The binding site on the alphaproteobacterial chemotaxis protein CheX posed a mixed chemical problem: a strand with exposed backbone groups ran beside hydrophobic helical surfaces, with acidic and basic side chains close by. A series of nanobody variants was ranked against this site. All structures and effects on binding were estimates from a structure prediction model, plausible but never measured.

Target sequence: MSELAAPAVVSLSPVLDLQAAEPLRAELMALRGRPLTLDASQVTRLGGLCLQVLMSARKMWAEDGHSLTVDQPSSGFSEQLAAFGEPELQFGA

Starting nanobody: EVQLVESGGGLVKPGGSLRLSCAASGFLIGFAIMAWFRQAPGKEREFVSKIDYDGSTKYADSVKGRFTISRDNAKNSLYLQMNSLRAEDTAVYYCARDGDPGFDSYDIWGQGTLVTVSS

Numbering ran sequentially along each chain, not by an antibody scheme. In the starting complex, CDR1 lay along target V70 to P73, CDR2 touched the helix bearing target R58, and CDR3 reached from target G65 to D71. Each mutant was made from, and compared with, the best design so far, called the template.

## Mutant 1: G102K

The G102K variant, set against the starting template, was predicted to be a stronger binder. This CDR3 position kept its backbone hydrogen bond with target G65, while binder D100 gained contact with target P35. Lysine may therefore have acted indirectly, by restricting the loop's shape. The edit was carried forward.

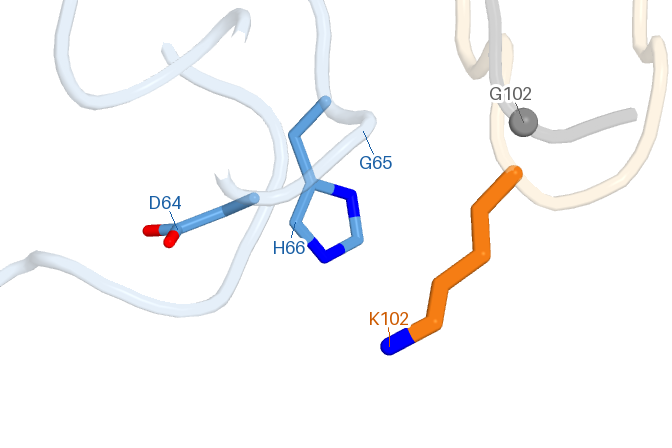
G102K near target D64, G65 and H66, with the old side chain gray, the new one orange and target residues blue. Throughout, dashed lines are the polar contacts of just the one model drawn; the text follows the consensus of the predictions, so the two can differ.

## Mutant 2: D98R/D104S

After D98R/D104S, the binder was expected to lose affinity relative to the template. In CDR3, D98 had only grazed target S67 and D104 had no steady partner. Neither replacement engaged the target, and binder G99 lost its hydrogen bond to target S67, suggesting a disturbed loop. The template was retained.

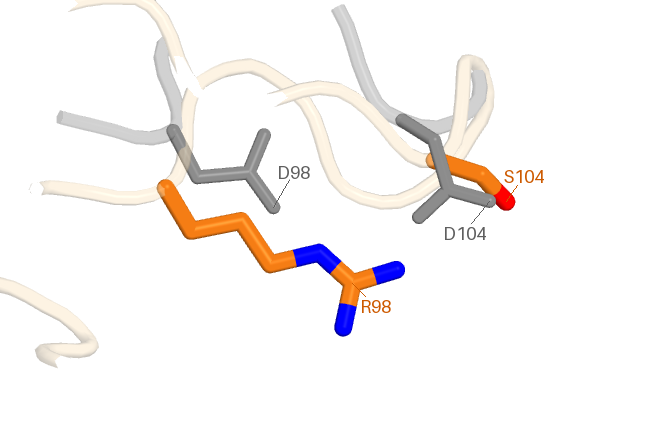
D98R/D104S, with no target residue close enough to be drawn.

## Mutant 3: F31D

For F31D, the prediction was greatly reduced binding. In CDR1, F31 had nestled among target L54, R58, L68 and V70, whereas the mutant could not be placed reliably. A small, charged side chain was probably a poor match for this largely nonpolar pocket. The edit was dropped.

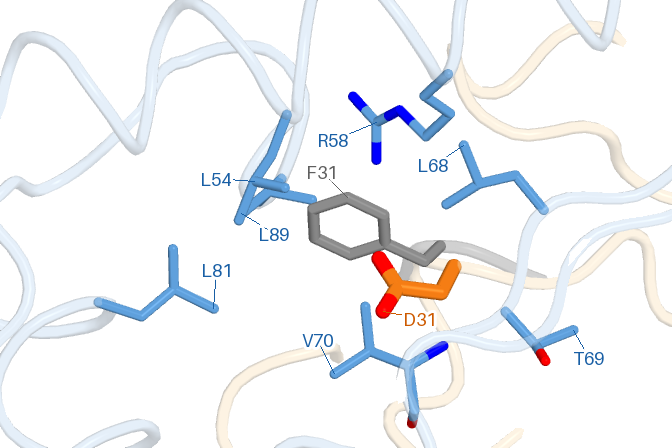
F31D laid onto the template's pose, among target residues including L54, R58, L68 and V70.

## Mutant 4: G99A

The G99A variant was modelled as a binder equivalent to the template. The hydrogen bond from this CDR3 position to target S67 used the backbone and survived the added methyl group. Glycine was kept.

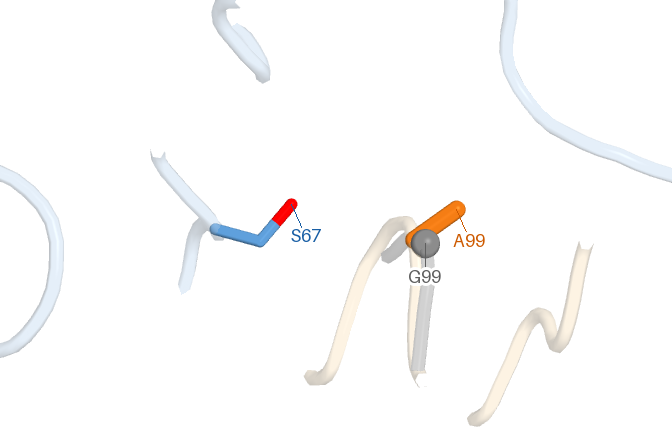
G99A beside target S67.

## Mutant 5: G26T/D98E

After G26T/D98E, the binder showed a computed gain in affinity and became the new template. T26 in CDR1 preserved glycine's backbone hydrogen bond with target Q72, while E98 in CDR3 gave up a marginal contact with target S67. These contacts did not explain the gain, and neither edit could be credited alone.

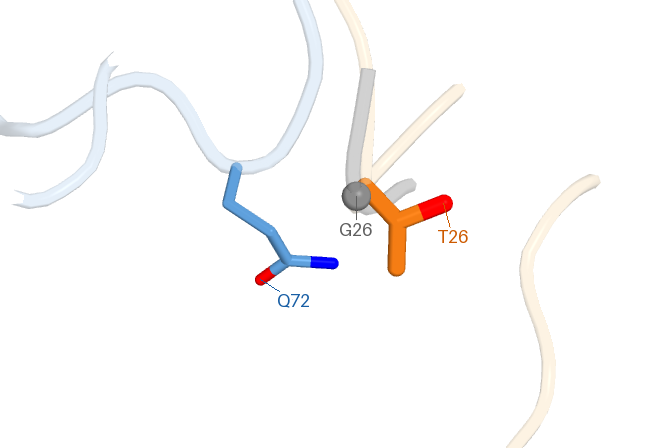
G26T beside target Q72.

## Mutant 6: F27R/L28I

F27R/L28I was predicted to reduce binding sharply. In CDR1, F27 had rested against target D71, while L28 had formed a backbone hydrogen bond with target V70 and contacted V70, P73, F77 and L81. No dependable complex emerged for the mutant. Loss of the ring, or branching closer to the backbone at position 28, may have spoiled the fit along the strand. Neither edit was kept.

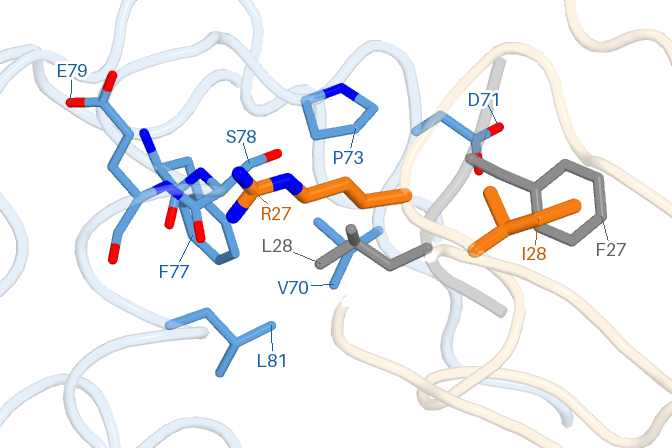
F27R/L28I laid onto the template's pose, near target V70, D71, P73, F77 and L81.

## Mutant 7: D100K

The D100K variant, set against the template, was a far weaker predicted binder and was discarded. D100 in CDR3 had hydrogen-bonded to target H66, but lysine found no steady partner. The pose shifted, separating binder R97 from target T69, and binder G99 and P101 from target S67. The carboxylate, a hydrogen-bond acceptor, probably helped anchor the loop.

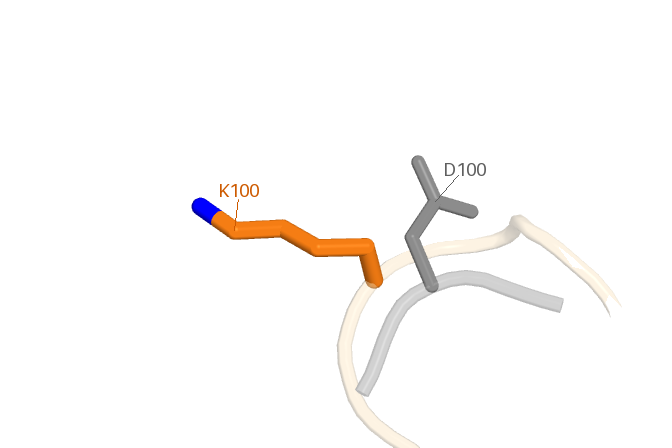
D100K, with the old binder laid onto the new pose and no target residue close enough to be drawn.

## Mutant 8: F31L/P101G

After F31L/P101G, a large loss in affinity was expected. Binder F31 had filled the hydrophobic pocket, and P101 in CDR3 had lain against target G65, H66 and S67. The mutant's placement was uncertain. A smaller pocket residue, a more flexible CDR3 or both could have been responsible, and the template stood.

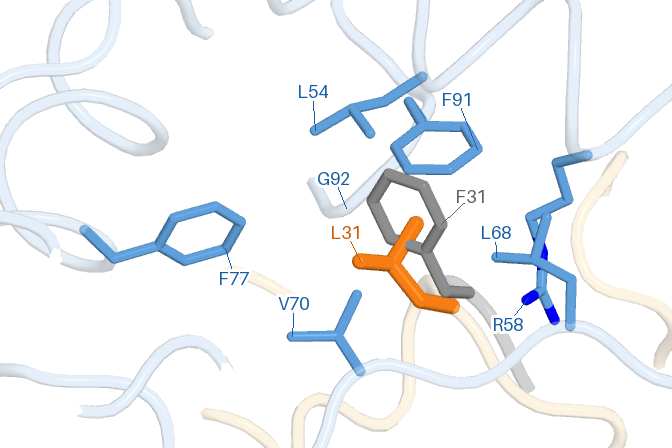
F31L among target residues including L54, R58, L68 and V70.

## Mutant 9: Y53F/K102E

For Y53F/K102E, the predicted call was much weaker binding. Position 53 in CDR2 kept contact with target A62 but lost R58 and K59. E102 lost both the backbone bond to target G65 and lysine's contact with target H66. Because both loops changed together, the cost could not be assigned from this mutant, which was set aside.

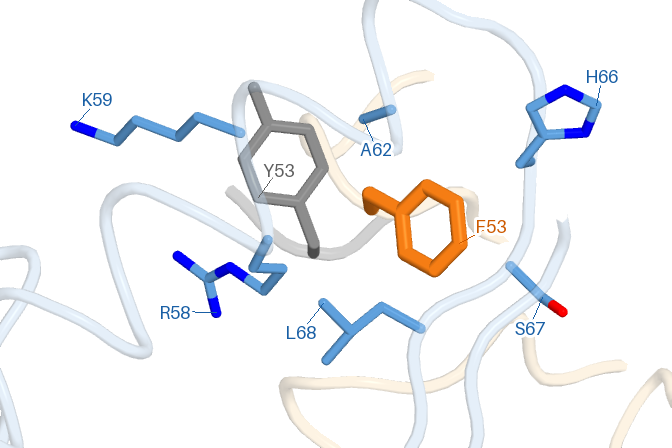
Y53F near target residues including R58, K59 and A62.

## Mutant 10: R97Y/G99N

The R97Y/G99N variant was computed to bind far more weakly than the template. In CDR3, R97 had contacted target T69 and formed a salt bridge with target D71, while G99 had bonded to target S67. The mutant had no well-defined binding mode. Tyrosine could not supply the positive charge, and asparagine may also have crowded the loop. Both edits were dropped.

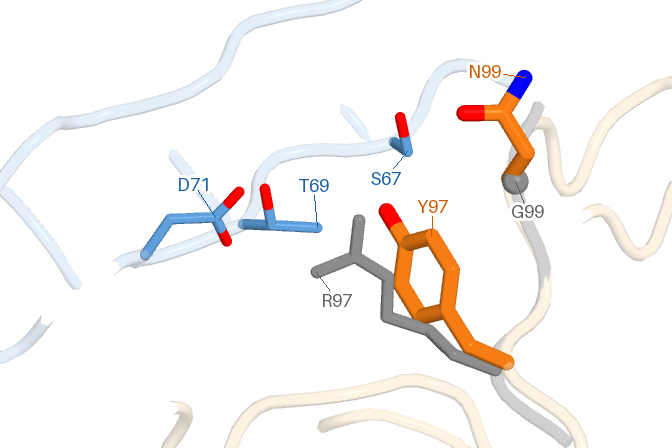
R97Y/G99N laid onto the template's pose, near target S67, T69 and D71.

## Mutant 11: F31L

After F31L alone, the binder showed a large predicted loss in affinity and could not be positioned with confidence. This edit was thus damaging even without P101G. Hydrophobicity seemed insufficient for the pocket at target L54, R58, L68 and V70, which probably needed the larger, flat ring. F31 stayed.

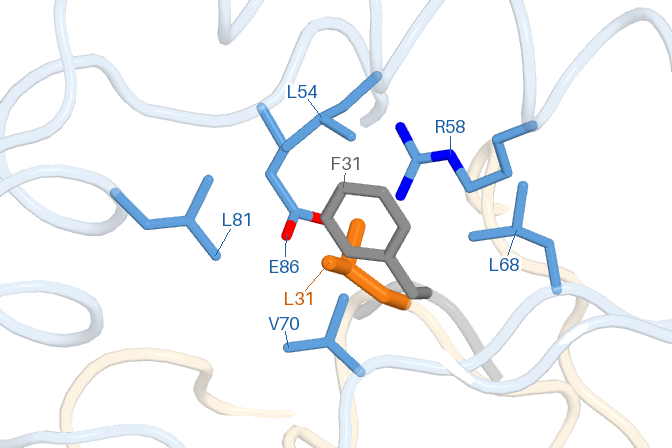
F31L near target L54, R58, L68, V70, L81 and E86.

## Mutant 12: I33D

I33D was predicted to enhance binding. I33 in CDR1 had made no steady target contact, whereas aspartate formed a salt bridge with target R58. Binder F31 took over from G30 in donating or accepting a backbone hydrogen bond at that arginine, and also reached target M55 and L89. Pairing the charge at the rim apparently helped seat the ring. This mutant became the template.

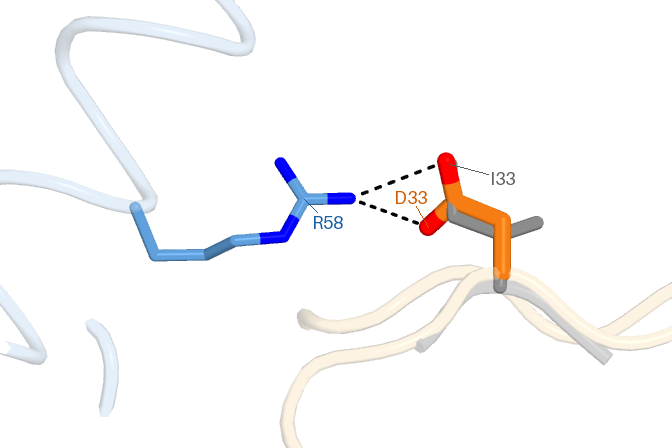
I33D beside target R58.

## Mutant 13: D33N/D54L

The D33N/D54L variant, set against the new template, was a far weaker modelled binder. Neutral N33 lost the salt bridge to target R58, and binder L54 in CDR2 lost aspartate's glancing contacts with target F91 and A93. Binder F31 and Y53 both parted from target F91, and Y53 from target K59. The missing ion pair was a plausible cause, though not isolated. Both aspartates were retained.

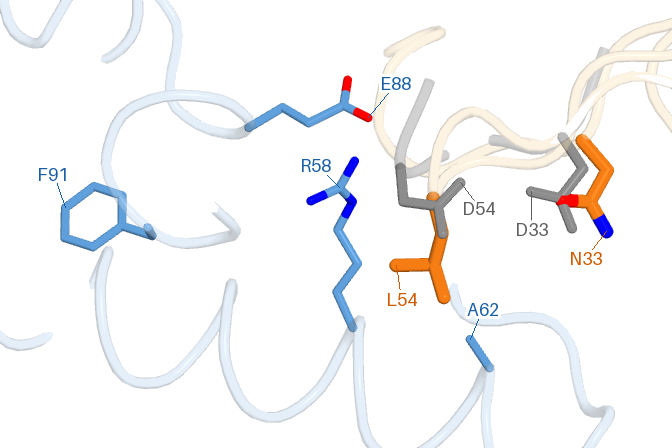
D33N/D54L near target R58, A62, E88 and F91.

## Mutant 14: Y53F

After Y53F, predicted affinity was about level with the template, which was kept. Phenylalanine preserved the contacts with target R58, K59, A62 and F91, although binder framework residue R71 lost a salt bridge with target E88. The hydroxyl appeared dispensable. This pointed to K102E as the likelier liability in mutant 9, albeit on a different template.

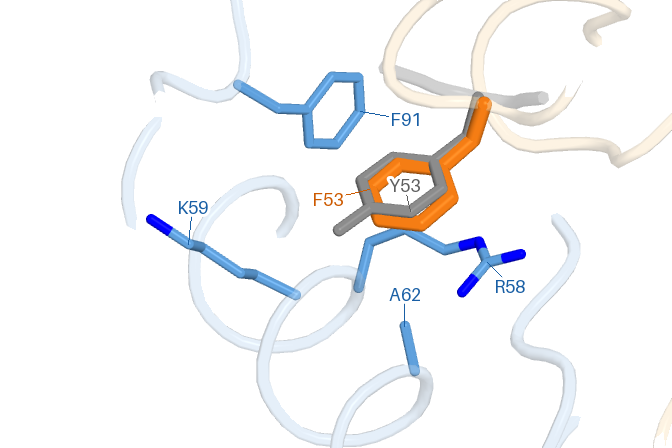
Y53F beside target R58, K59, A62 and F91.

## Mutant 15: Y53P/D100A

For Y53P/D100A, the prediction was a steep fall in binding. P53 touched only target R58, and A100 lost aspartate's contacts with target P35 and H66. Binder P101 also left target G65 and H66, and binder F31 left target L89. Removing a ring and a hydrogen-bond acceptor together probably loosened both sides of the interface. The pair was rejected.

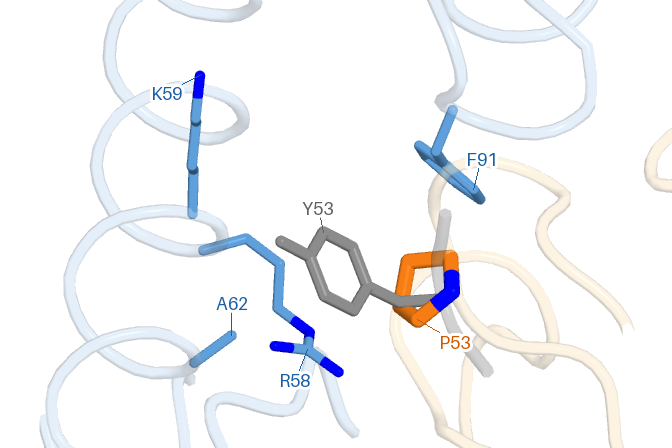
Y53P near target R58, K59, A62 and F91.

## Mutant 16: D54F

The D54F variant was expected to be a far weaker binder than the template. Aspartate had only brushed target F91 and A93, while phenylalanine met target M29, A57 and M60 in a shifted pose. Binder F31 lost target L89, and binder R71 lost target E88. The ring may have drawn the nanobody toward a competing hydrophobic patch. It was not adopted.

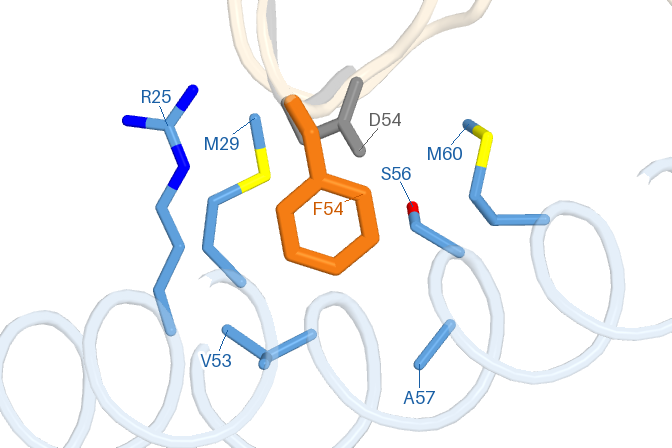
D54F, with the old binder laid onto the new pose, near target residues including M29, A57 and M60.

## Mutant 17: Y53F/G99A

After Y53F/G99A, the binder showed approximate parity in computed affinity with the template. Both positions kept their contacts. Binder R71 lost its bridge to target E88, and binder D100 lost target P35 and H66, suggesting that these contacts were not always essential. The template was unchanged.

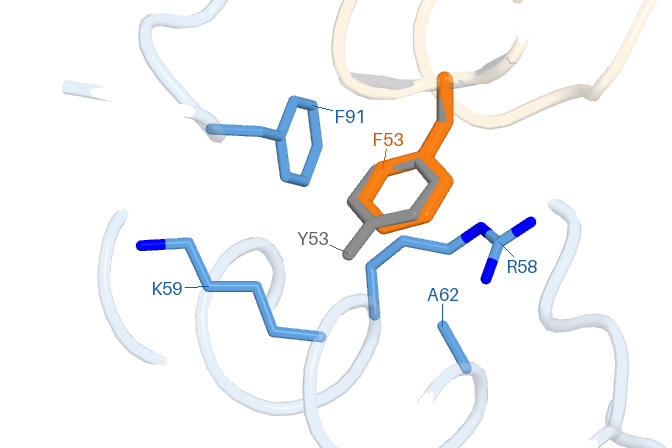
Y53F against target R58, K59, A62 and F91.

## Mutant 18: F31D

On the current template, F31D was again predicted to reduce binding severely. F31 had by now contacted target L54, M55, R58, V70, L89 and F91, and aspartate gave no trustworthy arrangement. The nearby arginine apparently could not compensate for a charge inside the pocket. The edit was discarded.

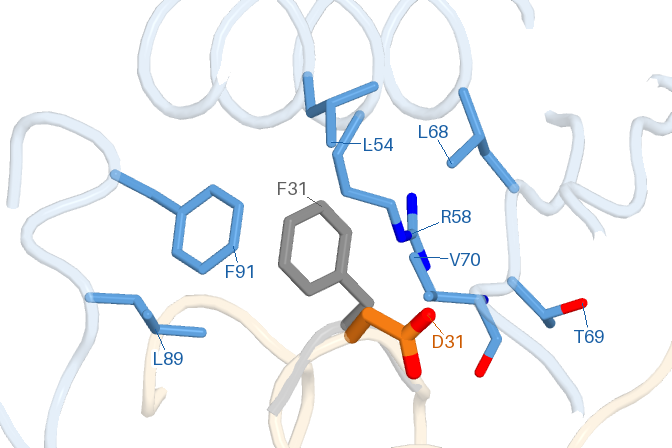
F31D laid onto the template's pose, near target L54, R58, V70, L89 and F91.

## Mutant 19: T26A

The T26A variant was predicted to be equivalent to the template. The backbone hydrogen bond with target Q72 persisted, implying that threonine's hydroxyl and branching contributed little. T26 was retained.

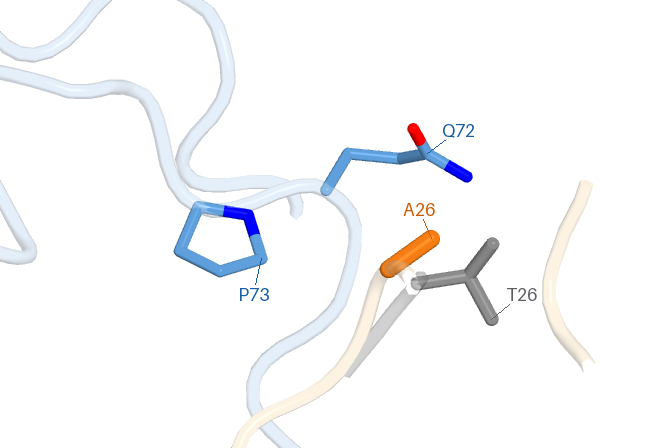
T26A beside target Q72 and P73.

## Final design and site preferences

The best design was mutant 12, which carried G26T/I33D/D98E/G102K. It was predicted to bind far better than the start, with a confidently modelled interface.

Final nanobody: EVQLVESGGGLVKPGGSLRLSCAASTFLIGFADMAWFRQAPGKEREFVSKIDYDGSTKYADSVKGRFTISRDNAKNSLYLQMNSLRAEDTAVYYCAREGDPKFDSYDIWGQGTLVTVSS

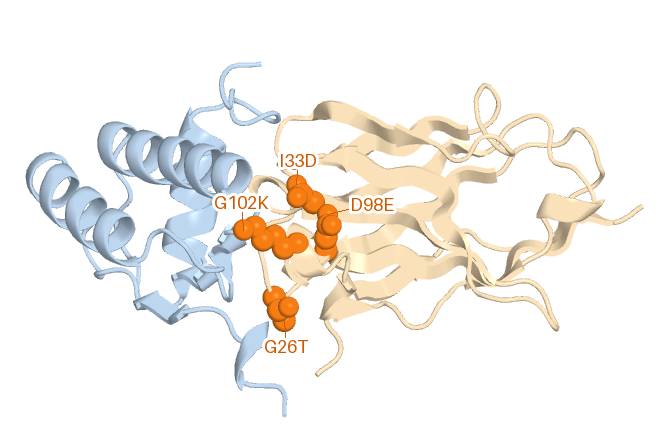
The final complex, with the target pale blue, the binder pale orange and side chains differing from the start as orange spheres.

The predictions favored an aromatic F31 in the target's hydrophobic pocket, an acidic D33 paired with target R58, and tyrosine or phenylalanine at binder position 53 against the same helix. Along the strand they favored keeping binder F27, L28 and the positive R97 opposite target D71, although these were changed only in paired edits. Beside target G65 to S67, the preferred CDR3 carried D100, P101 and K102. Binder positions 26 and 99 bonded through the backbone and tolerated alanine.

The clearest things to avoid were aspartate or leucine at binder position 31, lysine at 100 and a bulky hydrophobic residue at 54. Proline at 53, asparagine at 33 and glutamate at 102 were also disfavored, on the weaker evidence of paired edits.